Editing an antibody Fv against a bacterial pyridoxamine 5'-phosphate oxidase family protein

Target sequence: MLSDAQYPAANLNPHECWKLLGGTTQGRLAVSVHNKPDIFPVEFHAQNGKILVRTPQGEMLVELTINPSVAFEANGRSETSAWTVVVQGTARELQNWSEIDTAEQKAQRPWTPTAKGSFVEIVPTGITGRRRPIYAQEDAQE

Starting Fv: VH: EVQLVQSGAEVKKPGESLRISCKGSGYNFAKYLISWVRQMPGKGLEWMGRIYPKYSYTNYSPSFQGHVTLSADKSISTAYLQWSSLKASDTAIYYCARSSDDYINAFGSWGQGTLVTVSS VL: DIQMTQSPSSLSASVGDRVTITCRASQSSYYYLNWYQQKPGKAPKLLIYAANKLQSGVPSRFSGRLSGTDFTLTISSLQPEDFATYYCQQRLSGIFTFGQGTKVEIK

Folding the sequences together gives this model.
């Protein structure tokens, strides 16, 4: 019988986590104010052990400026596996124009052209990741 | 359209309490920061503090911490600025302002102002 | 403490003139500034946000610029309705600060 215990999930080391994050641009940012959590989808770039998010003006930016303790999540699939990476960290809005200019010019992949608003940098305090195999259903006959 | 409508002018004596209001319409009131800005006669603009109505989170200028209280009632889309004991130096026009849709650190919509006169 | 110096404090100009107002902060951690117009007896009105972005509904004769460490507001051809007081504003360390204002008067 195949169960979750028979699809081994492996813990990813930090290097593997950052490599996976470097290959994707879509994630989720969890914030909280007065013990009330909210989750927001975000476009992000992971580089140099940090996560950079471009956010529109709205609830997410308001809430993270109130409480900078955040969790970030991204997931994905390859041909043979599915993975999830979670980063805990501290968010700050980039407020200096030289930092903002660098964030735009340093990006190896351009931000989506319709993305507008502020830049938020997440400085990690922890990173964890898991990977599990994806199995084909070739033996399902009949 | 976004509108902020403030309560009318007030004439008070030192030591009296006062609460003035700012009613927002044309947007989701709870989800936007509301700031209060003072303008003393013949003077410039001074930020007093702001409130996030969704969670009643307040942030005060050090110059106004302990002198005023900001509050909001989401059910009627109204923010409040309150003094427990007015001083003559509180004579000013008070504006409420909502954060800009395009830049959170800008004040994109403003109320018409409330004149508060405090005199013996 | 941060000091934001807005210059000039006042100026006299004629309709059609090009007017430039400068806002300079004394600390290297300065961020993008916003510009407001206030007419007598009226609330302030946002003109320029994030240094150089024009607020919706504001005439294109208004513009903002970064030049080195200075932020400038320019009115390319002054109109009768532009006689007002102009304020720069920024956020630093959780505090919002306005410049002292520049009064633009009819010559």

The site on this oxidase family protein combined acidic and hydrophobic surfaces. In the starting model, the heavy chain covered target Glu59, Val62, Glu63 and Ile66 on a helix, along with Val33, Lys36, Asp38 and Gln57. The light chain lay against target Gln95, Trp97 and Ile100. Numbering is sequential along each chain and follows no antibody scheme.

All structures and binding effects were computed, not measured, and may be mistaken. Each design was made from, and compared with, the best so far, called the baseline.

The first design carried heavy-chain p.Tyr52Thr in CDR-H2, where the tyrosine rested on target Val62, Glu63 and Ile66 and hydrogen-bonded to Glu63. The edit was predicted to diminish binding greatly. No reliable pose emerged, probably because threonine was too small to cover this face of the helix.

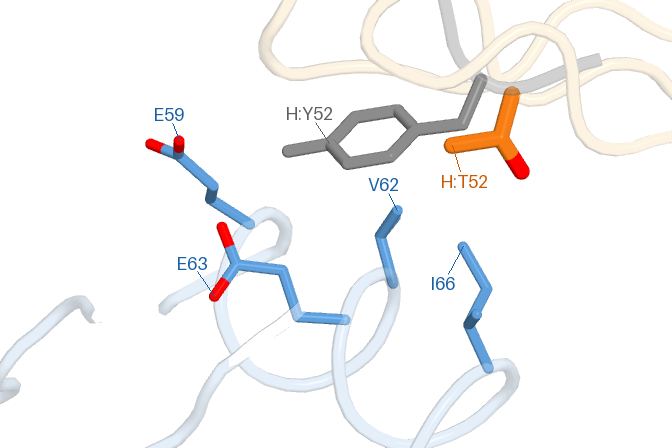
Heavy-chain p.Tyr52Thr, with the old side chain gray, the new one orange, and target Glu59, Val62, Glu63 and Ile66 blue. Dashes in these pictures mark polar contacts in a single prediction; only those that persist from model to model count as bonds in the text.

Next came heavy-chain p.Tyr55Gln and p.Asp102Tyr. Tyr55, in CDR-H2, contacted target Val33 and Lys36 and hydrogen-bonded to Asp38, while Asp102, in CDR-H3, grazed target Gln57. Predicted binding diminished sharply. The Fv could not be placed with confidence, and either edit might have been responsible.

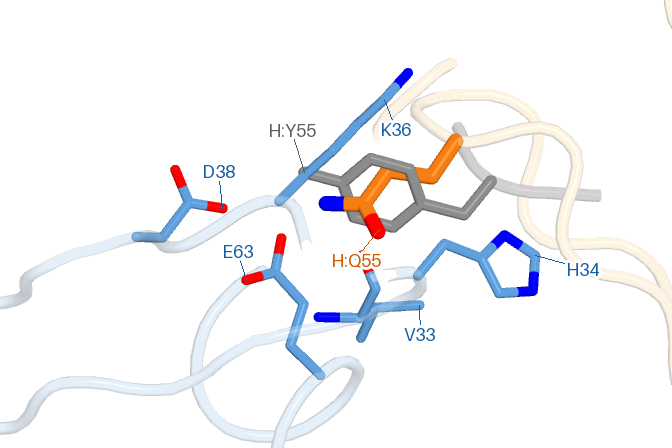
Heavy-chain p.Tyr55Gln near target Val33, Lys36 and Asp38.

Heavy-chain p.Arg50Ser and p.Tyr52Pro replaced a CDR-H2 arginine with no lasting target contact and the tyrosine on the target helix. Together they were predicted to diminish binding severely, leaving the pose uncertain. Proline removed the aromatic ring and may also have distorted the loop.

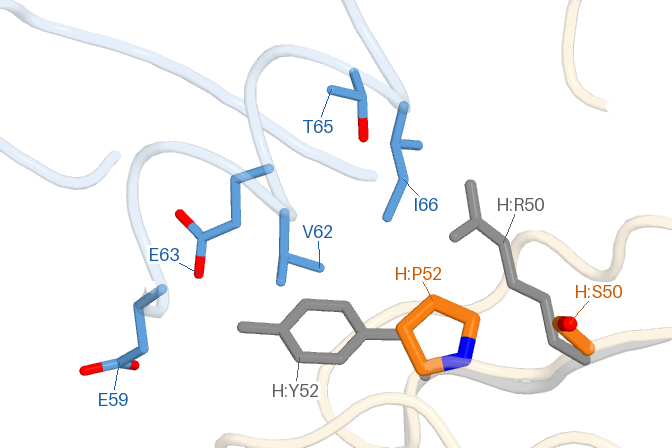
Heavy-chain p.Tyr52Pro and p.Arg50Ser, overlaid on the baseline pose by target Val62, Glu63 and Ile66.

Heavy-chain p.Leu33Met altered a CDR-H1 contact with target Val62, and the accompanying p.Tyr55Asn replaced the ring beside target Val33 and Lys36. This pair was predicted to diminish binding greatly. There was no dependable complex to inspect, but asparagine, like glutamine, plausibly offered too little nonpolar surface.

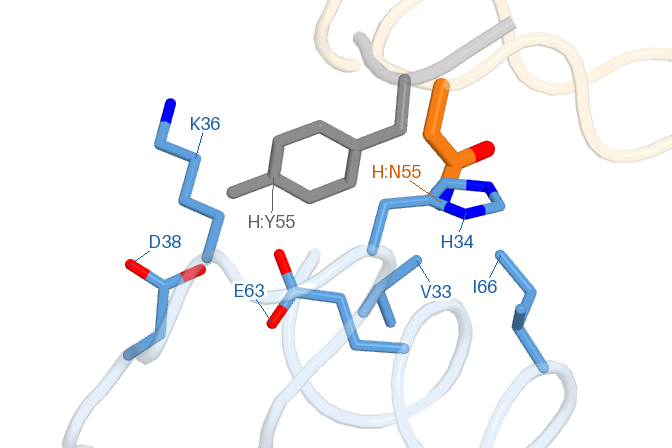
Heavy-chain p.Tyr55Asn among target Val33, His34, Lys36 and Asp38.

Heavy-chain p.Leu33Asn and p.Tyr52Leu both changed residues lying against target Val62. Modelled binding was much diminished, with no trustworthy pose. Hydrophobicity alone may not have sufficed at position 52, although the polar residue at 33 could also have hurt.

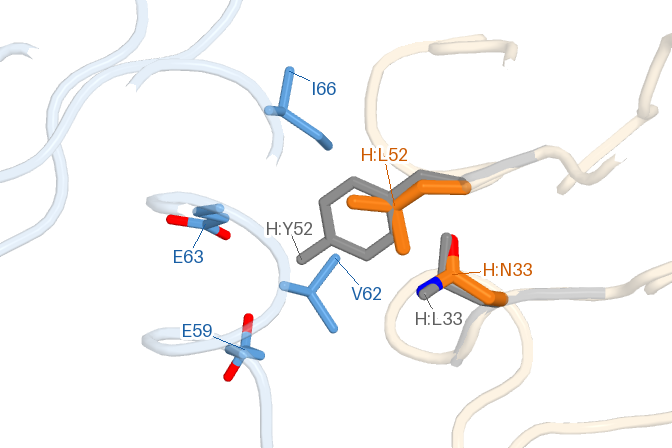
Heavy-chain p.Tyr52Leu and p.Leu33Asn, overlaid on the baseline pose near target Val62, Glu63 and Ile66.

Another design paired heavy-chain p.Lys54His with p.Asn105Lys. Lys54, in CDR-H2, formed salt bridges with target Asp38, Glu59 and Glu63, whereas Asn105, in CDR-H3, just reached target Glu93. The edits were predicted to diminish binding markedly, and the pose was unresolved. A mostly neutral histidine probably suited the acidic cluster poorly, though its effect was not isolated.

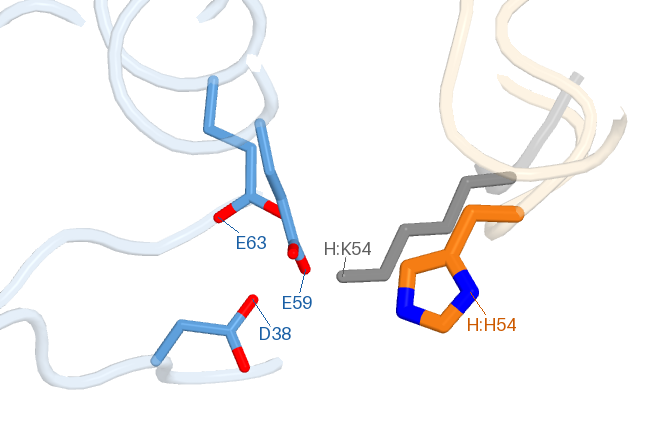
Heavy-chain p.Lys54His beside target Asp38, Glu59 and Glu63.

Heavy-chain p.Tyr55Phe removed the hydroxyl from the residue bonded to target Asp38. With it came heavy-chain p.Ile104Met in CDR-H3, where isoleucine touched target Gln57, Leu61 and Val62 and made a backbone hydrogen bond to Gln57. Predicted binding was essentially unchanged, and the starting Fv remained the baseline. Phe55 kept target Val33 and Lys36 and added Glu63, Met104 kept target Leu61 and Val62, and light-chain Tyr32 reached target Gln95. This suggested that the ring at 55 mattered more than its hydroxyl.

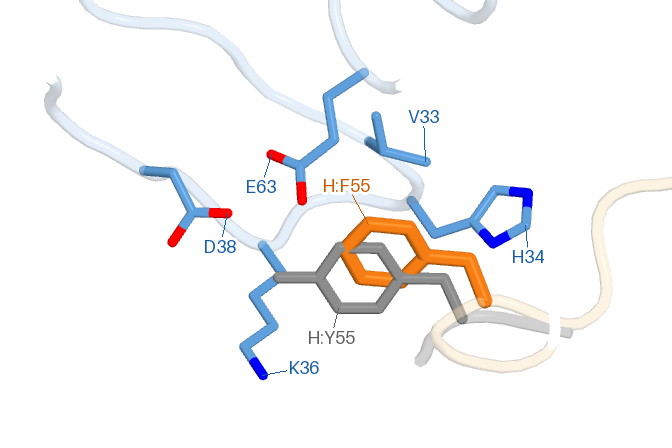
Heavy-chain p.Tyr55Phe with target Val33, Lys36, Asp38 and Glu63.

Heavy-chain p.Asp102Gln, tried alone, replaced the aspartate that brushed target Gln57. It was predicted to leave binding about the same and was not kept. Gln102 made a backbone hydrogen bond to target Gln57, and light-chain Tyr32 again met target Gln95, without evident benefit.

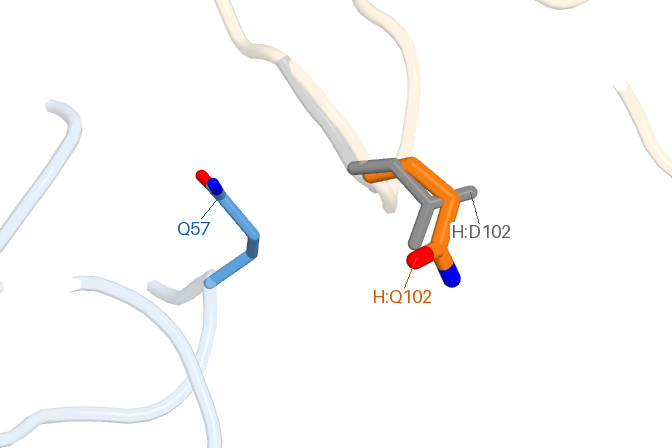
Heavy-chain p.Asp102Gln at target Gln57, with the baseline overlaid on the new pose.

Heavy-chain p.Asn105Ser was combined with light-chain p.Tyr30Phe in CDR-L1. The asparagine skimmed target Glu93, and the tyrosine leaned on target Trp97. The combination was predicted to boost binding and became the baseline. Neither new residue held a steady contact, although heavy-chain Tyr57 now touched target Val33. The contacts did not readily explain the gain.

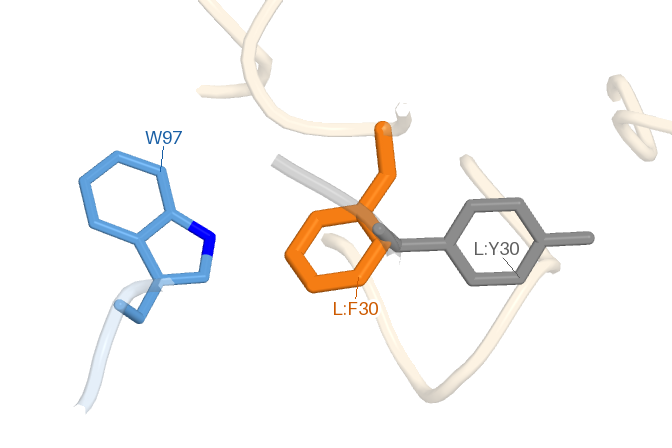
Light-chain p.Tyr30Phe near target Trp97.

Heavy-chain p.Asp102Ser and light-chain p.Tyr31Lys followed. In this baseline, Asp102 formed a salt bridge with target Lys116, and Tyr31 rested on target Gln95. These edits were predicted to boost binding, and both were carried forward. Ser102 only grazed target Gln57. Light-chain Lys31, however, formed a salt bridge with target Glu93, a backbone hydrogen bond with Gln95 and a hydrogen bond to Ser118, while lying along Trp97 and Ile100. Its charged tip and long nonpolar stem probably suited this mixed surface, though the serine may have contributed.

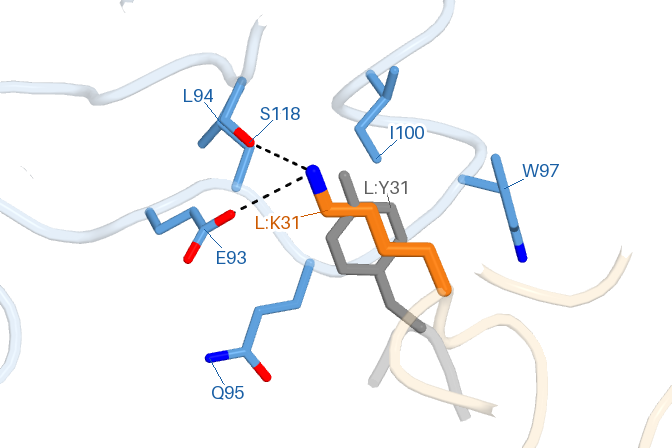
Light-chain p.Tyr31Lys among target Glu93, Gln95, Trp97, Ile100 and Ser118.

Heavy-chain p.Lys31Tyr and light-chain p.Lys31Met replaced lysines paired with target Glu59 and Glu93, respectively. The design was predicted to diminish binding greatly. The tyrosine still touched target Glu59 and the methionine touched target Gln95, but the salt bridges were gone, and light-chain Tyr32 lost target Glu93 while gaining Ile100. Lost charge pairing at either or both positions was the likely cause.

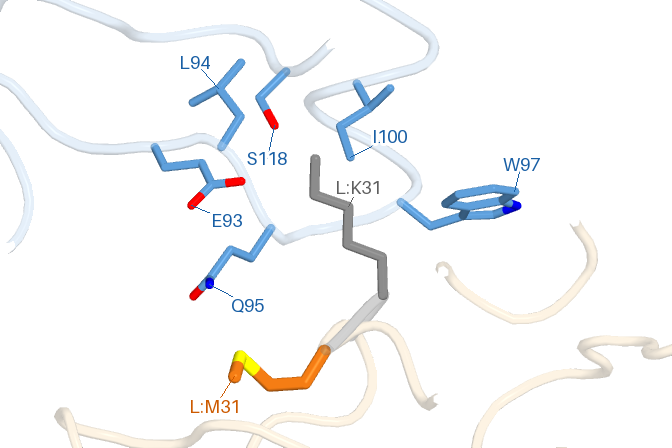
Light-chain p.Lys31Met beside target Glu93, Gln95 and Trp97.

Heavy-chain p.Ile104Tyr enlarged the residue against target Gln57, Leu61 and Val62, while light-chain p.Phe30Ser shrank one that by then contacted target Gln95. Predicted binding diminished, so the baseline stood. Tyr104 retained the old contacts and added hydrogen bonds to target Glu93 and the Gln57 backbone, and Ser30 scarcely reached target Gln95. Among other rearrangements, light-chain Lys31 lost its salt bridge to target Glu93, perhaps through competition with the new tyrosine.

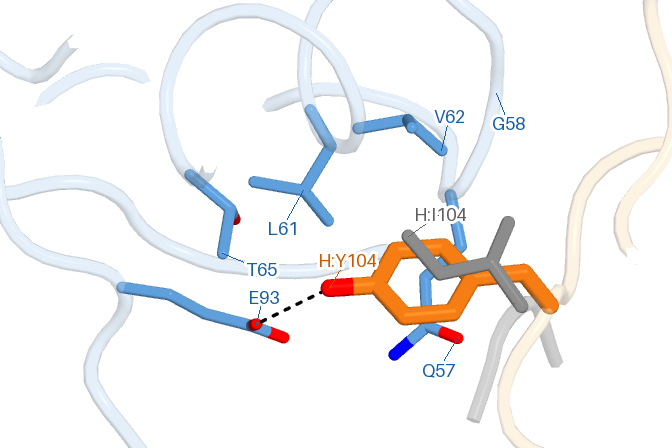
Heavy-chain p.Ile104Tyr with target Gln57, Leu61, Val62 and Glu93.

Heavy-chain p.Leu33Tyr, on its own, replaced the leucine against target Val62. It was predicted to boost binding and entered the baseline. Tyr33 still touched target Val62, but the pose shifted. Heavy-chain Tyr55 gained target His34 and a hydrogen bond to Glu63, while heavy-chain Tyr52 released target Glu63 and Ile66. The larger ring may have seated the neighbouring loop more favorably on the helix.

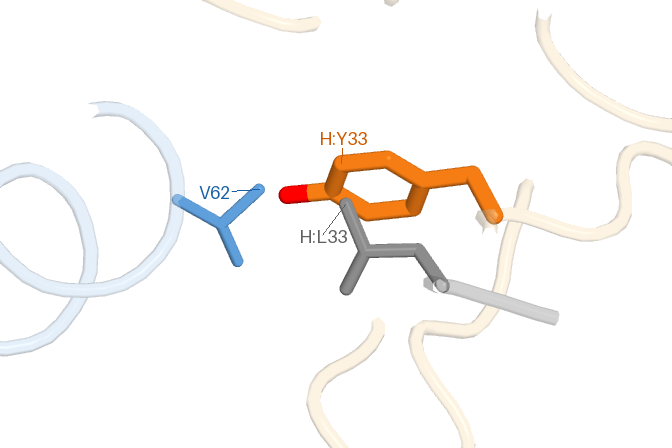
Heavy-chain p.Leu33Tyr at target Val62.

Heavy-chain p.Asp101Ser came with light-chain p.Tyr32Phe. Asp101, in CDR-H3, made a backbone hydrogen bond to target Lys116. Tyr32, in CDR-L1, lay against target Glu93 and Gln95 and hydrogen-bonded to Glu93, Ser118 and the Leu94 backbone. The pair was predicted to diminish binding and was dropped. Neither replacement stayed in contact, suggesting that the tyrosine hydroxyl, the aspartate or both had helped anchor the Fv.

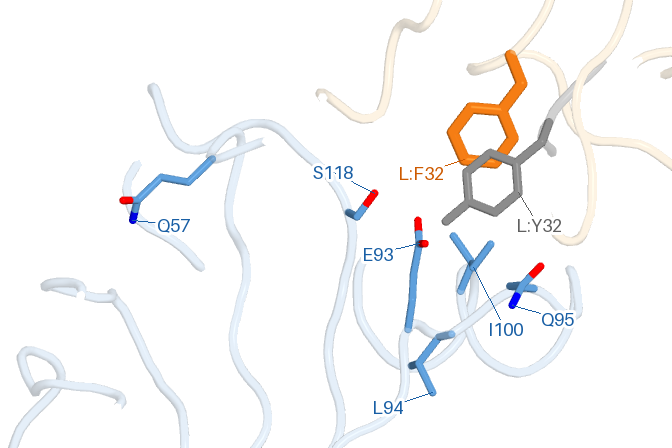
Light-chain p.Tyr32Phe near target Glu93, Leu94, Gln95 and Ser118.

Heavy-chain p.Tyr55Asp changed the ring now touching target Val33, His34, Glu63 and Ile66, and light-chain p.Tyr49Lys changed a framework residue against target Lys116. Computed binding diminished steeply, and no convincing pose was found. Each edit exchanged a ring for a charge near a like charge, so repulsion may have compounded the lost packing.

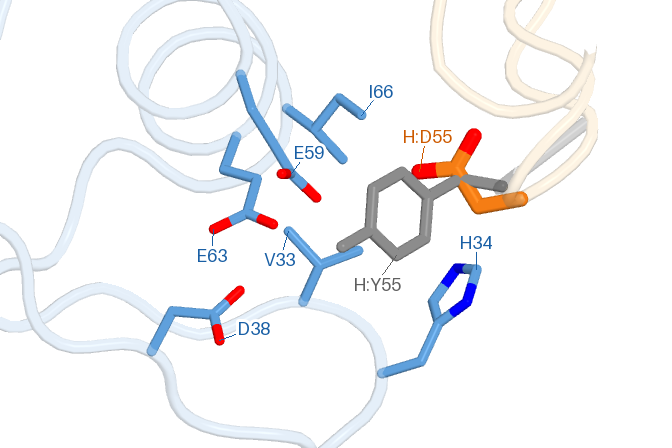
Heavy-chain p.Tyr55Asp, overlaid on the baseline pose by target Val33, His34, Glu63 and Ile66.

Heavy-chain p.Ser102Asp restored the original aspartate, alongside light-chain p.Phe30Ser. Ser102 had shared a backbone hydrogen bond with target Gln57, and Phe30 had touched target Gln95 and Asn96. The edits were predicted to boost binding and were kept. Asp102 preserved the backbone bond and added contact with target Pro56, while Ser30 lightly brushed target Gln95 and Trp97. The new packing may have helped, but aspartate had earlier been removed in a gain and Ser30 had appeared in a loss, so partner edits and pose probably mattered.

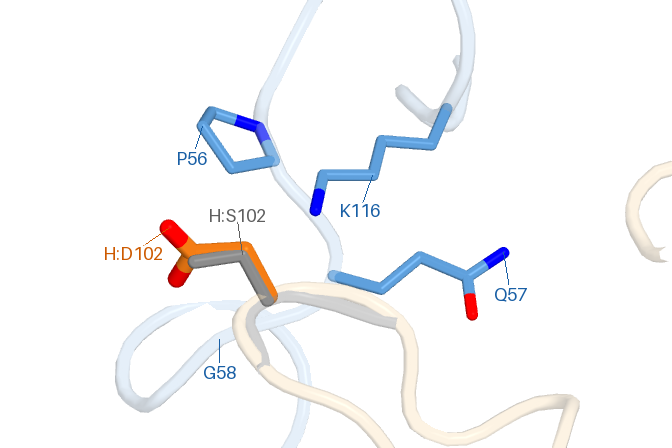
Heavy-chain p.Ser102Asp beside target Pro56, Gln57 and Lys116.

This design was the best overall: VH: EVQLVQSGAEVKKPGESLRISCKGSGYNFAKYYISWVRQMPGKGLEWMGRIYPKYSYTNYSPSFQGHVTLSADKSISTAYLQWSSLKASDTAIYYCARSSDDYISAFGSWGQGTLVTVSS VL: DIQMTQSPSSLSASVGDRVTITCRASQSSSKYLNWYQQKPGKAPKLLIYAANKLQSGVPSRFSGRLSGTDFTLTISSLQPEDFATYYCQQRLSGIFTFGQGTKVEIK

It differed from the start by heavy-chain p.Leu33Tyr and p.Asn105Ser and light-chain p.Tyr30Ser and p.Tyr31Lys. Together these were predicted to boost binding greatly, with a confidently modelled interface.

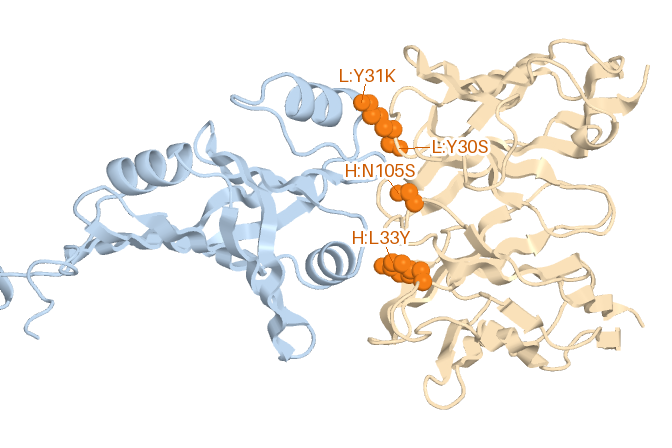
The final complex, with the target pale blue, the Fv pale orange and side chains that differ from the start as orange spheres.

The predictions favored aromatic residues at heavy-chain 33, 52 and 55, covering target Val62 and the surface around Val33 and Ile66. They also favored keeping heavy-chain Lys31 and Lys54 near target Glu59. Heavy-chain residues 102 to 105 held target Gln57 largely through backbone hydrogen bonds, with several side chains tolerated at 102, isoleucine or methionine at 104 against target Leu61, and serine retained at 105.

On the light chain, the favored designs had Tyr32 hydrogen-bonding to target Glu93 and Ser118, and needed no ring at position 30. Light-chain Lys31 lay along target Trp97 and Ile100, although in the final model the salt bridge to Glu93 came from light-chain Arg91. With the caution that most edits came in pairs, the predictions argued against nonaromatic residues at heavy-chain 52 or 55, removing the interface lysines or the light-chain Tyr32 hydroxyl, and placing like charges face to face.